Client: The target is MioC, a flavodoxin-like protein from Gammaproteobacteria. Its sequence is: MANYEIIVGTVLGASEYVADALKETLEANGDSASIHLEPEFTALSLQNTWLICTSTHGAGDLPDNILPFAKQLKSQQLNDVEFLVVGLGDSSYDTYCYGAEKMQQLLQKCGAKQLHQPLHIDVLHHPIPEDPAVEWLNAFLQSR

My starting design is a 71-residue minibinder: MKIKDMSPEEKKAALKIMEVIVEQMGPGSLEVVKEYFKDNPDLIEMFREVMEKNKDPKKIRKAFEQALANN

Predicted starting complex, target first:
Amino acid sequence: MANYEIIVGTVLGASEYVADALKETLEANGDSASIHLEPEFTALSLQNTWLICTSTHGAGDLPDNILPFAKQLKSQQLNDVEFLVVGLGDSSYDTYCYGAEKMQQLLQKCGAKQLHQPLHIDVLHHPIPEDPAVEWLNAFLQSR
Amino acid sequence: MKIKDMSPEEKKAALKIMEVIVEQMGPGSLEVVKEYFKDNPDLIEMFREVMEKNKDPKKIRKAFEQALANN
């Protein structure tokens, strides 16, 4: 049994749909998960696995709701933290999934350990992004 | 299918797909809408018109939701 902190970056709720499906998948696997739509560093356990689930806003920016959390991380050392990344993006932009990439790079600079290859979901091919996300998570869960 | 003939469930599903596409809102968004809603040209035209008038994803979502409710 593992405990997850699902940290959501979203503009309209697209990433929240994905986070809900990921939580259900983790729970069906006997794990637990909490979804953070207004993530705060002090509310997260460093002993839990962090699952970043974020879209990209504008020309490659993080969505506004996750920006305070990203700023909080810049002063932290996260060497005990393990994490996974799911990104939503649009492959017609040069900045495809830059939000997820920014969070990945920030966590790695803070010393956190990435547990699996990140997933980048192209909404042009997956306007129901929950499906590829669940498939990816099940593959990770089977590999551990 | 005409928009007025859509069930509440069908309108909710259309709004969800629109939200996913519009959150990123790339140059290819209209082509994805055309493919997913190819049997409902009224929805395609509504989406096109809303996107022409708005560039803010939140305003686009609200306009689309209101247009679905008014038909």

What is the site like?

Consultant: It is mostly loops. One target loop runs from T10 to G13, into a helix bearing A14 and Y17. Nearby lie S55 and T56, a loop with D90 and Y93, and a stretch from V123 to E130. All structures and binding changes here are computed, not measured, reflecting how a structure prediction model rates each variant's interface. Each candidate is compared with the parent, the best design so far.

Client: Take V to I at position 22 with E to D at position 23. In the binder, V22 on helix 1 touches target L12. The loop residue E23 hydrogen bonds to target T10, S55 and the backbone from V11 to A14.

Consultant: Predicted affinity is lower, so the parent stays. The candidate has no reliable pose. Aspartate may be too short to reach the glutamate's partners, but the two mutations cannot be judged separately.

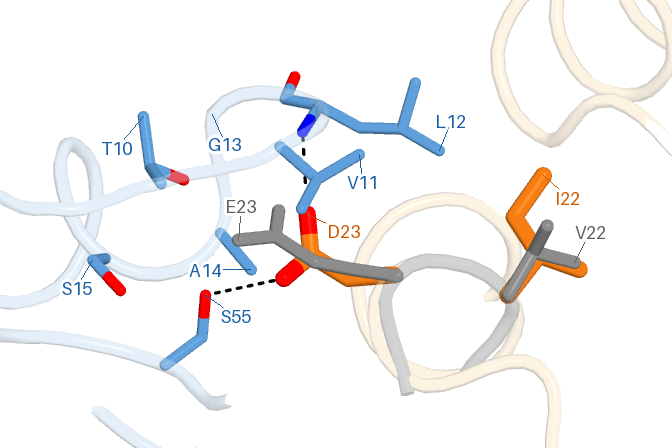
Binder I22 and D23 are orange and the old side chains gray, with target T10 to S15 and S55 in blue. Each close-up shows one of several predicted models, with close polar atoms joined by dashes; the text follows the consensus of the predictions, so the two can differ.

Client: What about E to D at position 23 with Q to R at position 24? The binder's Q24, in the same loop, hydrogen bonds to the target's T56 backbone and rests against G89 and D90.

Consultant: The pair is computed to be strongly unfavorable, and its placement is uncertain. A shortened acid, a bulky arginine or both could disrupt the loop's fit.

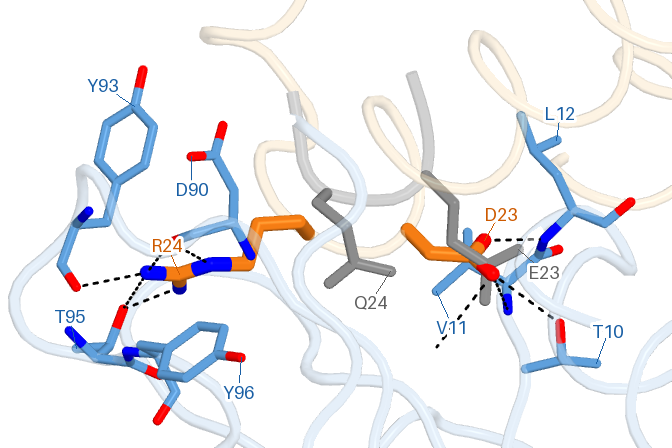
Binder D23 and R24 are shown with target T10 to L12, D90, Y93, T95 and Y96.

Client: And Y to L at position 36? That helix 2 tyrosine lies against target P127.

Consultant: Predicted affinity is essentially unchanged, and the parent keeps tyrosine. Leucine also meets target P127, suggesting that this contact needs no aromatic ring.

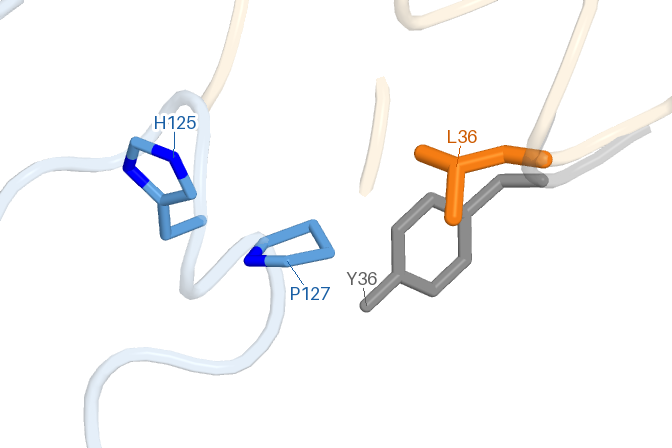
Y to L at binder position 36 appears beside target H125 and P127.

Client: How does P to L at position 27 fare? This loop proline touches target S92 and Y93.

Consultant: Predicted affinity is much lower, with no dependable bound arrangement. Proline restricts the backbone, so it may hold the binder's loop in shape as well as providing contact.

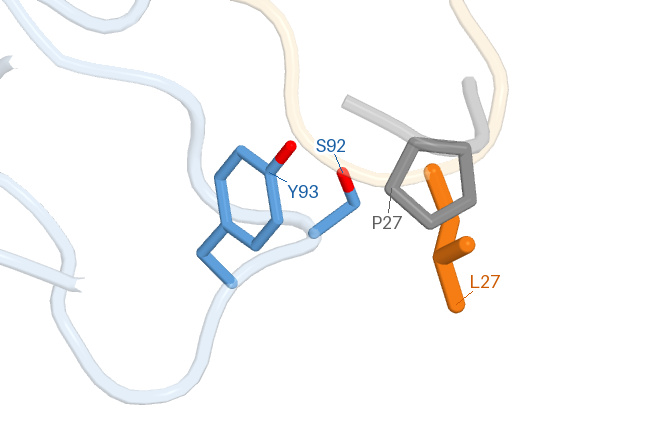
P to L at binder position 27 is overlaid on the parent's pose near target S92 and Y93.

Client: Consider E to H at position 23 alone, replacing the glutamate that bonds to the target's T10 loop and S55.

Consultant: That is computed to be very unfavorable, and the binder cannot be placed with confidence. Backbone NH groups and hydroxyls make a good cradle for an anion, which a mostly neutral ring probably cannot satisfy.

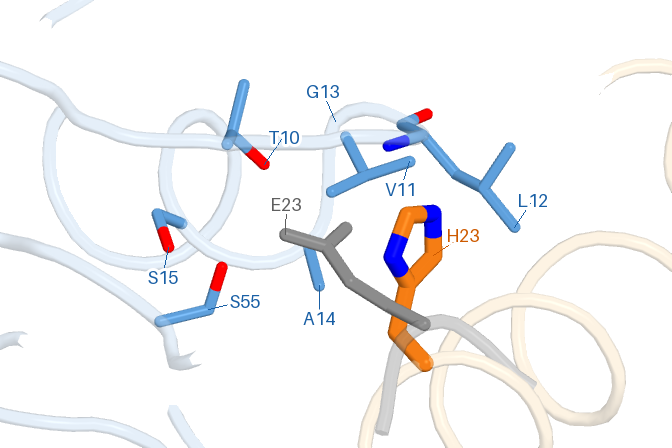
E to H at binder position 23 is laid onto the parent's pose beside target T10 to S15 and S55.

Client: And E to L at position 23, facing those same target groups?

Consultant: Predicted affinity is far lower, and no trustworthy pose emerges. Leucine's side chain cannot accept hydrogen bonds, so it would likely leave the target's donors without partners.

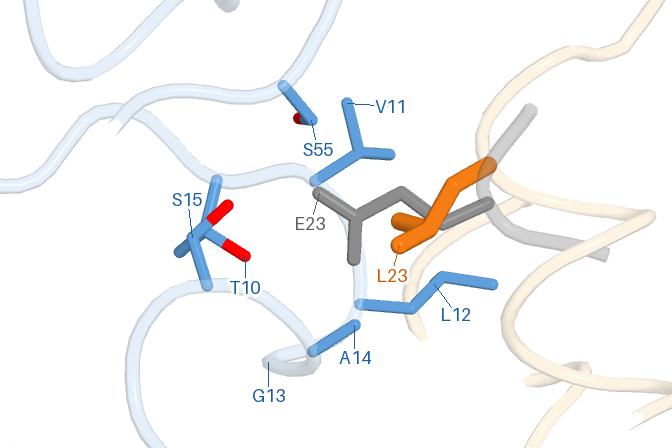
E to L at binder position 23 is shown with target T10 to S15 and S55.

Client: What about I to T at position 17? The binder's I17, on helix 1, only grazes target P127.

Consultant: This is computed to be strongly favorable, and the candidate becomes the parent. Threonine has just as little contact with target P127. Elsewhere, binder Q24 gains contact with target T56 and Y93 and a hydrogen bond to the D90 backbone, while binder E19, P57 and K58 lose touch with target L12. The smaller, more polar side chain may let the binder settle differently, but its own contacts do not explain the gain.

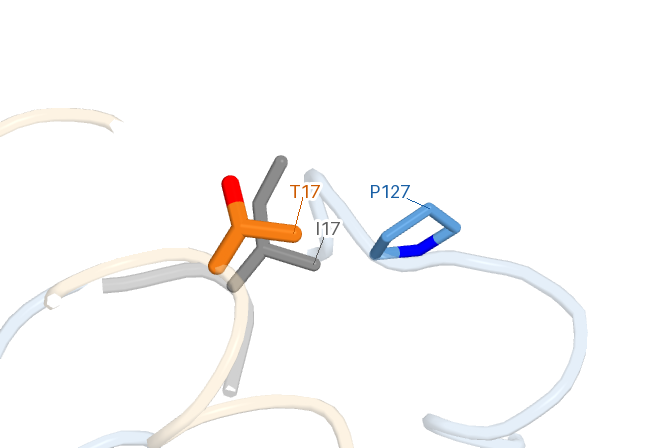
I to T at binder position 17 appears with target P127.

Client: With binder T17 in place, take K to R at position 16 and M to H at position 25. K16, on helix 1, lies against target Y17 and forms a salt bridge with E130. The backbone of binder M25, in the loop, hydrogen bonds to target Y93.

Consultant: Together they give much lower predicted affinity and an uncertain pose. Arginine keeps the charge but changes the shape, and histidine could disturb the loop. Either might be responsible.

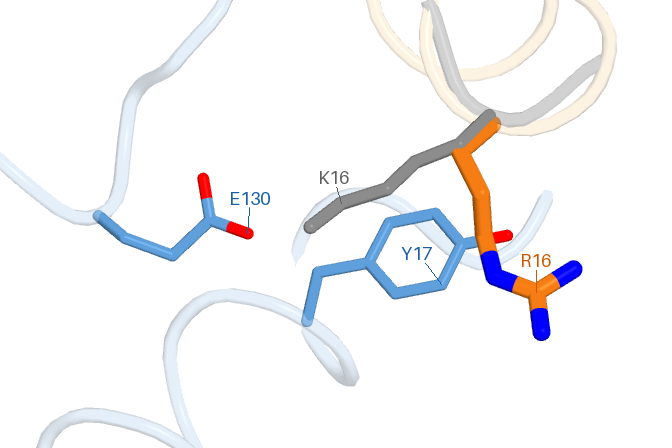
K to R at binder position 16 is overlaid on the parent's pose near target Y17 and E130.

Client: How about E to Y at position 19 with E to Q at position 23? Binder E19, on helix 1, hydrogen bonds to target Y17, and binder E23 sits in the target's T10 loop.

Consultant: The combination is computed to be highly unfavorable, leaving no reliable contacts to read. Glutamine has glutamate's reach without its charge, which fits a need for an anion, though the tyrosine may contribute too.

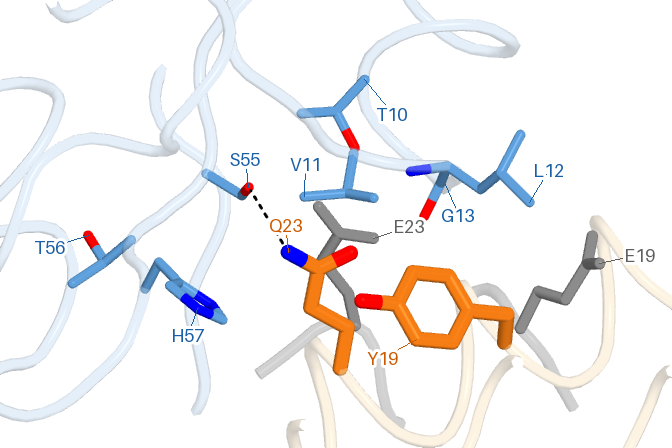
Binder Y19 and Q23 are shown with target T10 to G13 and S55 to H57.

Client: What does E to N at position 23 do on its own, at that same target loop and S55?

Consultant: Predicted affinity is much lower, and the binder's position is unresolved. Asparagine can hydrogen bond, but it is shorter and neutral, so polarity alone seems insufficient.

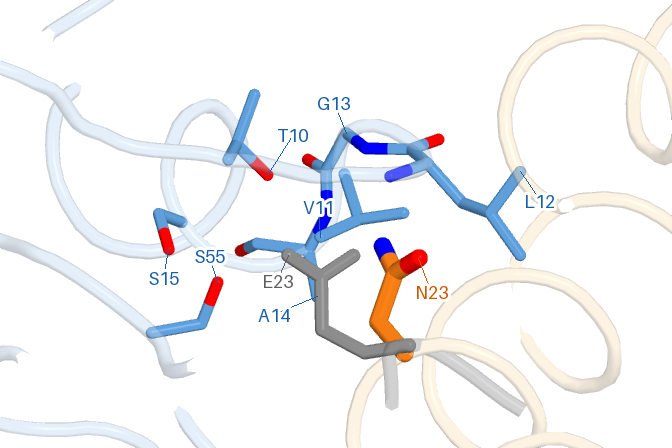
E to N at binder position 23 is laid onto the parent's pose among target T10 to S15 and S55.

Client: And E to L at position 19, replacing the hydrogen bond partner of target Y17?

Consultant: It is computed to be unfavorable. Leucine contacts target L12 instead. Binder V20 also loses target Y17, and binder Q24 gives up its packing against target T56 and its bond to the D90 backbone, gaining L88 and V123. The added nonpolar contact apparently does not repay the lost polar interactions.

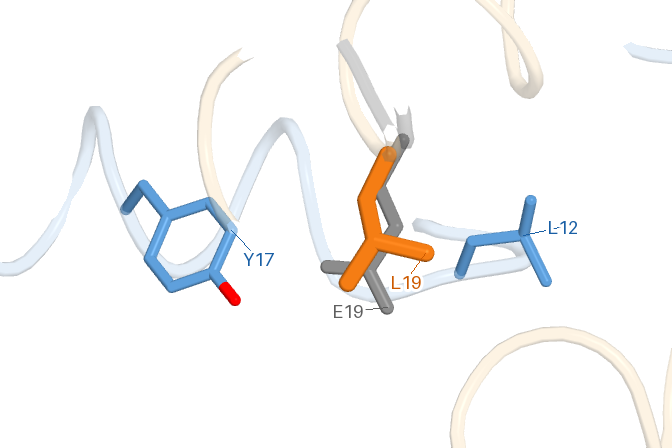
E to L at binder position 19 appears with target L12 and Y17.

Client: Consider Q to E at position 24. In this parent, the glutamine touches target T56, D90 and Y93 and hydrogen bonds to the G58 and D90 backbones. Its own backbone bonds to target Y93.

Consultant: Predicted affinity is higher, making this the new parent. Glutamate fits against target S55, T56, G89, D90 and Y93, bonds to the T56 backbone and retains the backbone link to Y93. That fit may outweigh the repulsion expected from target D90, whose negative charge is close by.

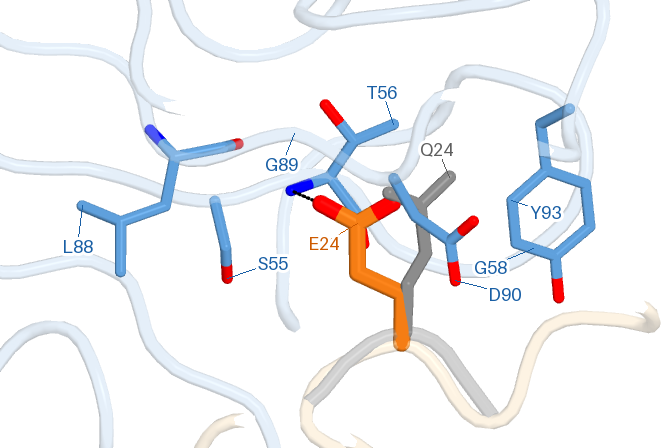
Q to E at binder position 24 is shown among target S55, T56, G58, L88 to D90 and Y93.

Client: What about V to Y at position 20 with E to L at position 23? Binder V20, on helix 1, nestles among target A14, Y17, V123, P127 and P129, while binder E23 still bonds to the target's T10 loop and S55.

Consultant: This candidate is computed to be strongly unfavorable and has no credible pose. Tyrosine may crowd the valine's pocket, but the leucine alone sharply lowers predicted affinity in an earlier parent, so this says little about position 20.

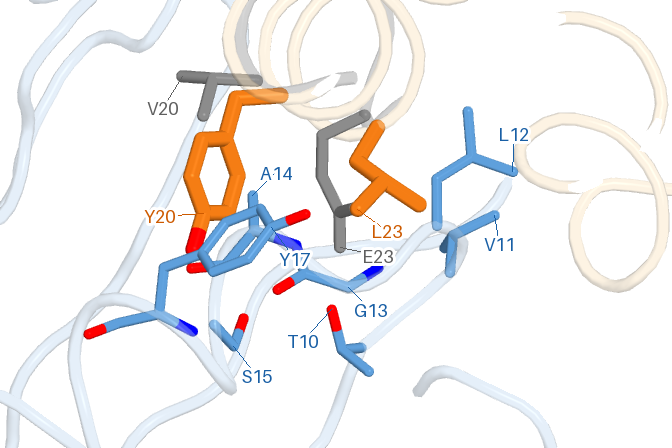
Binder Y20 and L23 are overlaid on the parent's pose with target T10 to S15 and Y17.

Client: And E to S at position 24? The glutamate spans the target surface from S55 and T56 to G89, D90 and Y93.

Consultant: Predicted affinity is lower, so glutamate stays. Serine bonds to the target's T56 backbone, makes a backbone-to-backbone bond with G58 and touches D90, but loses S55, G89 and Y93. It probably fills too little of the space.

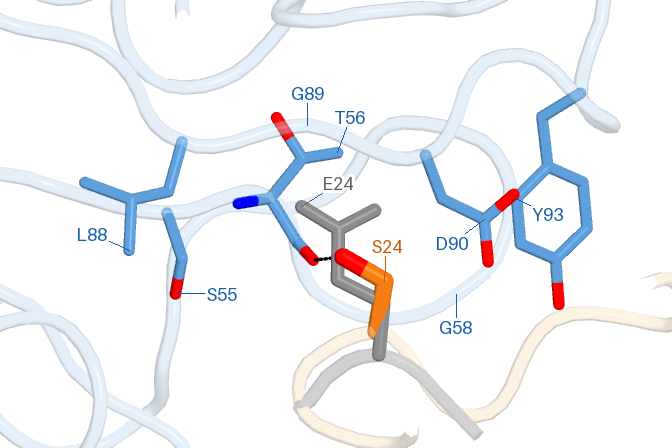
E to S at binder position 24 appears among target S55, T56, G58, L88 to D90 and Y93.

Client: Take V to W at position 22 with E to L at position 23. The valine touches target L12, and the glutamate bonds to the surrounding loop.

Consultant: Much lower predicted affinity follows, with no well-defined complex. Losing the glutamate could account for that, so the large tryptophan's own effect is unknown.

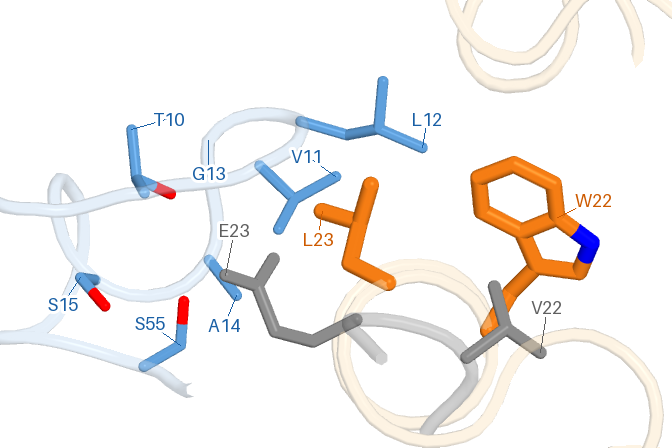
Binder W22 and L23 are shown with target T10 to S15 and S55.

Client: How about R to K at position 61? This helix 4 arginine leans on target L12.

Consultant: The mutation is computed to be about neutral and is not carried forward. Lysine makes no lasting contact with the target, suggesting that the arginine's contact contributes little.

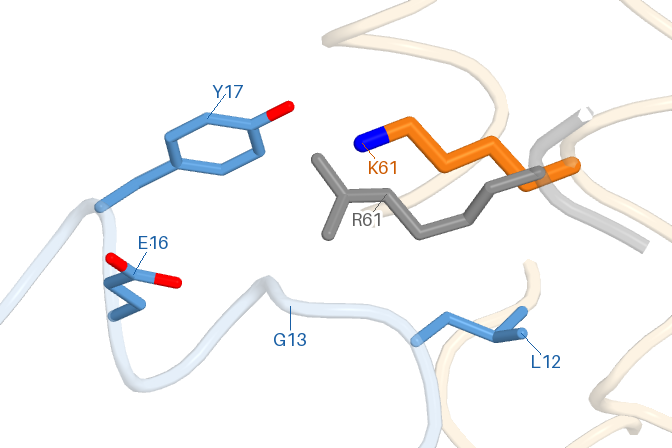
R to K at binder position 61 appears with target L12, G13, E16 and Y17.

Client: And M to P at position 25 with K to E at position 59? Binder M25 bonds through its backbone to target Y93, while binder K59, on helix 4, has no consistent target contact.

Consultant: The pair is computed to be favorable, and both mutations are kept. Proline preserves the bond to target Y93, and binder E59 finds no regular target partner. Binder E19 gains packing against target Y17, and binder P57 and K58 regain target L12. Binder E23 loses its bond to target G13, and binder E24 loses its bond to target T56 and its contact with G89. Proline may stiffen the loop, or the charge reversal may act indirectly, but neither is tested alone.

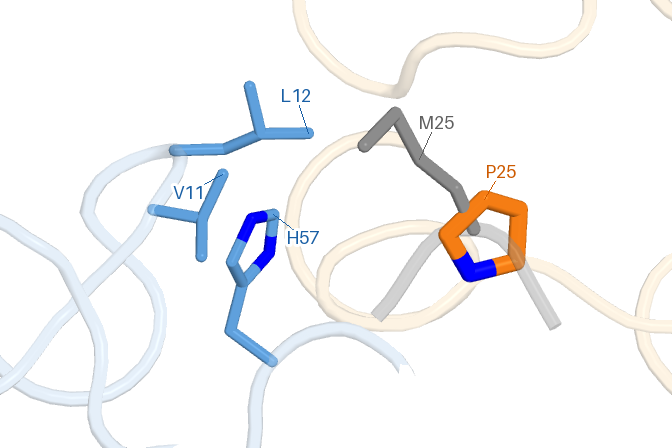
M to P at binder position 25 is shown with target V11, L12 and H57.

Client: Which design comes out best overall?

Consultant: The one combining I to T at position 17, Q to E at position 24, M to P at position 25 and K to E at position 59. Its predicted affinity is far higher than the starting design's, and its interface is modelled with confidence. Its sequence is: MKIKDMSPEEKKAALKTMEVIVEEPGPGSLEVVKEYFKDNPDLIEMFREVMEKNKDPKEIRKAFEQALANN

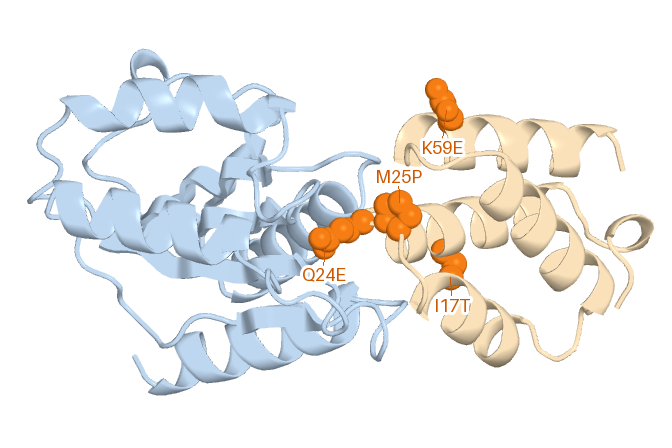
The whole final complex shows the target in pale blue and the binder in pale orange, with side chains that differ from the start as orange spheres.

Client: So what does this target want from a binder?

Consultant: Above all, the predictions favor glutamate at binder position 23, reaching the target's T10 loop and S55. Every candidate that replaces it has lower predicted affinity, although aspartate and glutamine appear only alongside other mutations. They also favor glutamate over glutamine or serine at 24, against target T56 and Y93, and over leucine at 19, bonding to target Y17. Threonine is strongly preferred to isoleucine at 17 despite hardly meeting the target. Proline is favored at 27, and at 25 when paired with glutamate at 59.

Around that polar center, the modelled binder sets V20 in a largely nonpolar pocket, pairs K16 with target E130 and covers target P127 with V32 and Y36. Leucine at 36 and lysine at 61 are tolerated. The predictions argue against shortening or neutralizing position 23, shrinking 24 to serine, putting leucine at 19 or 27, and combining arginine at 16 with histidine at 25.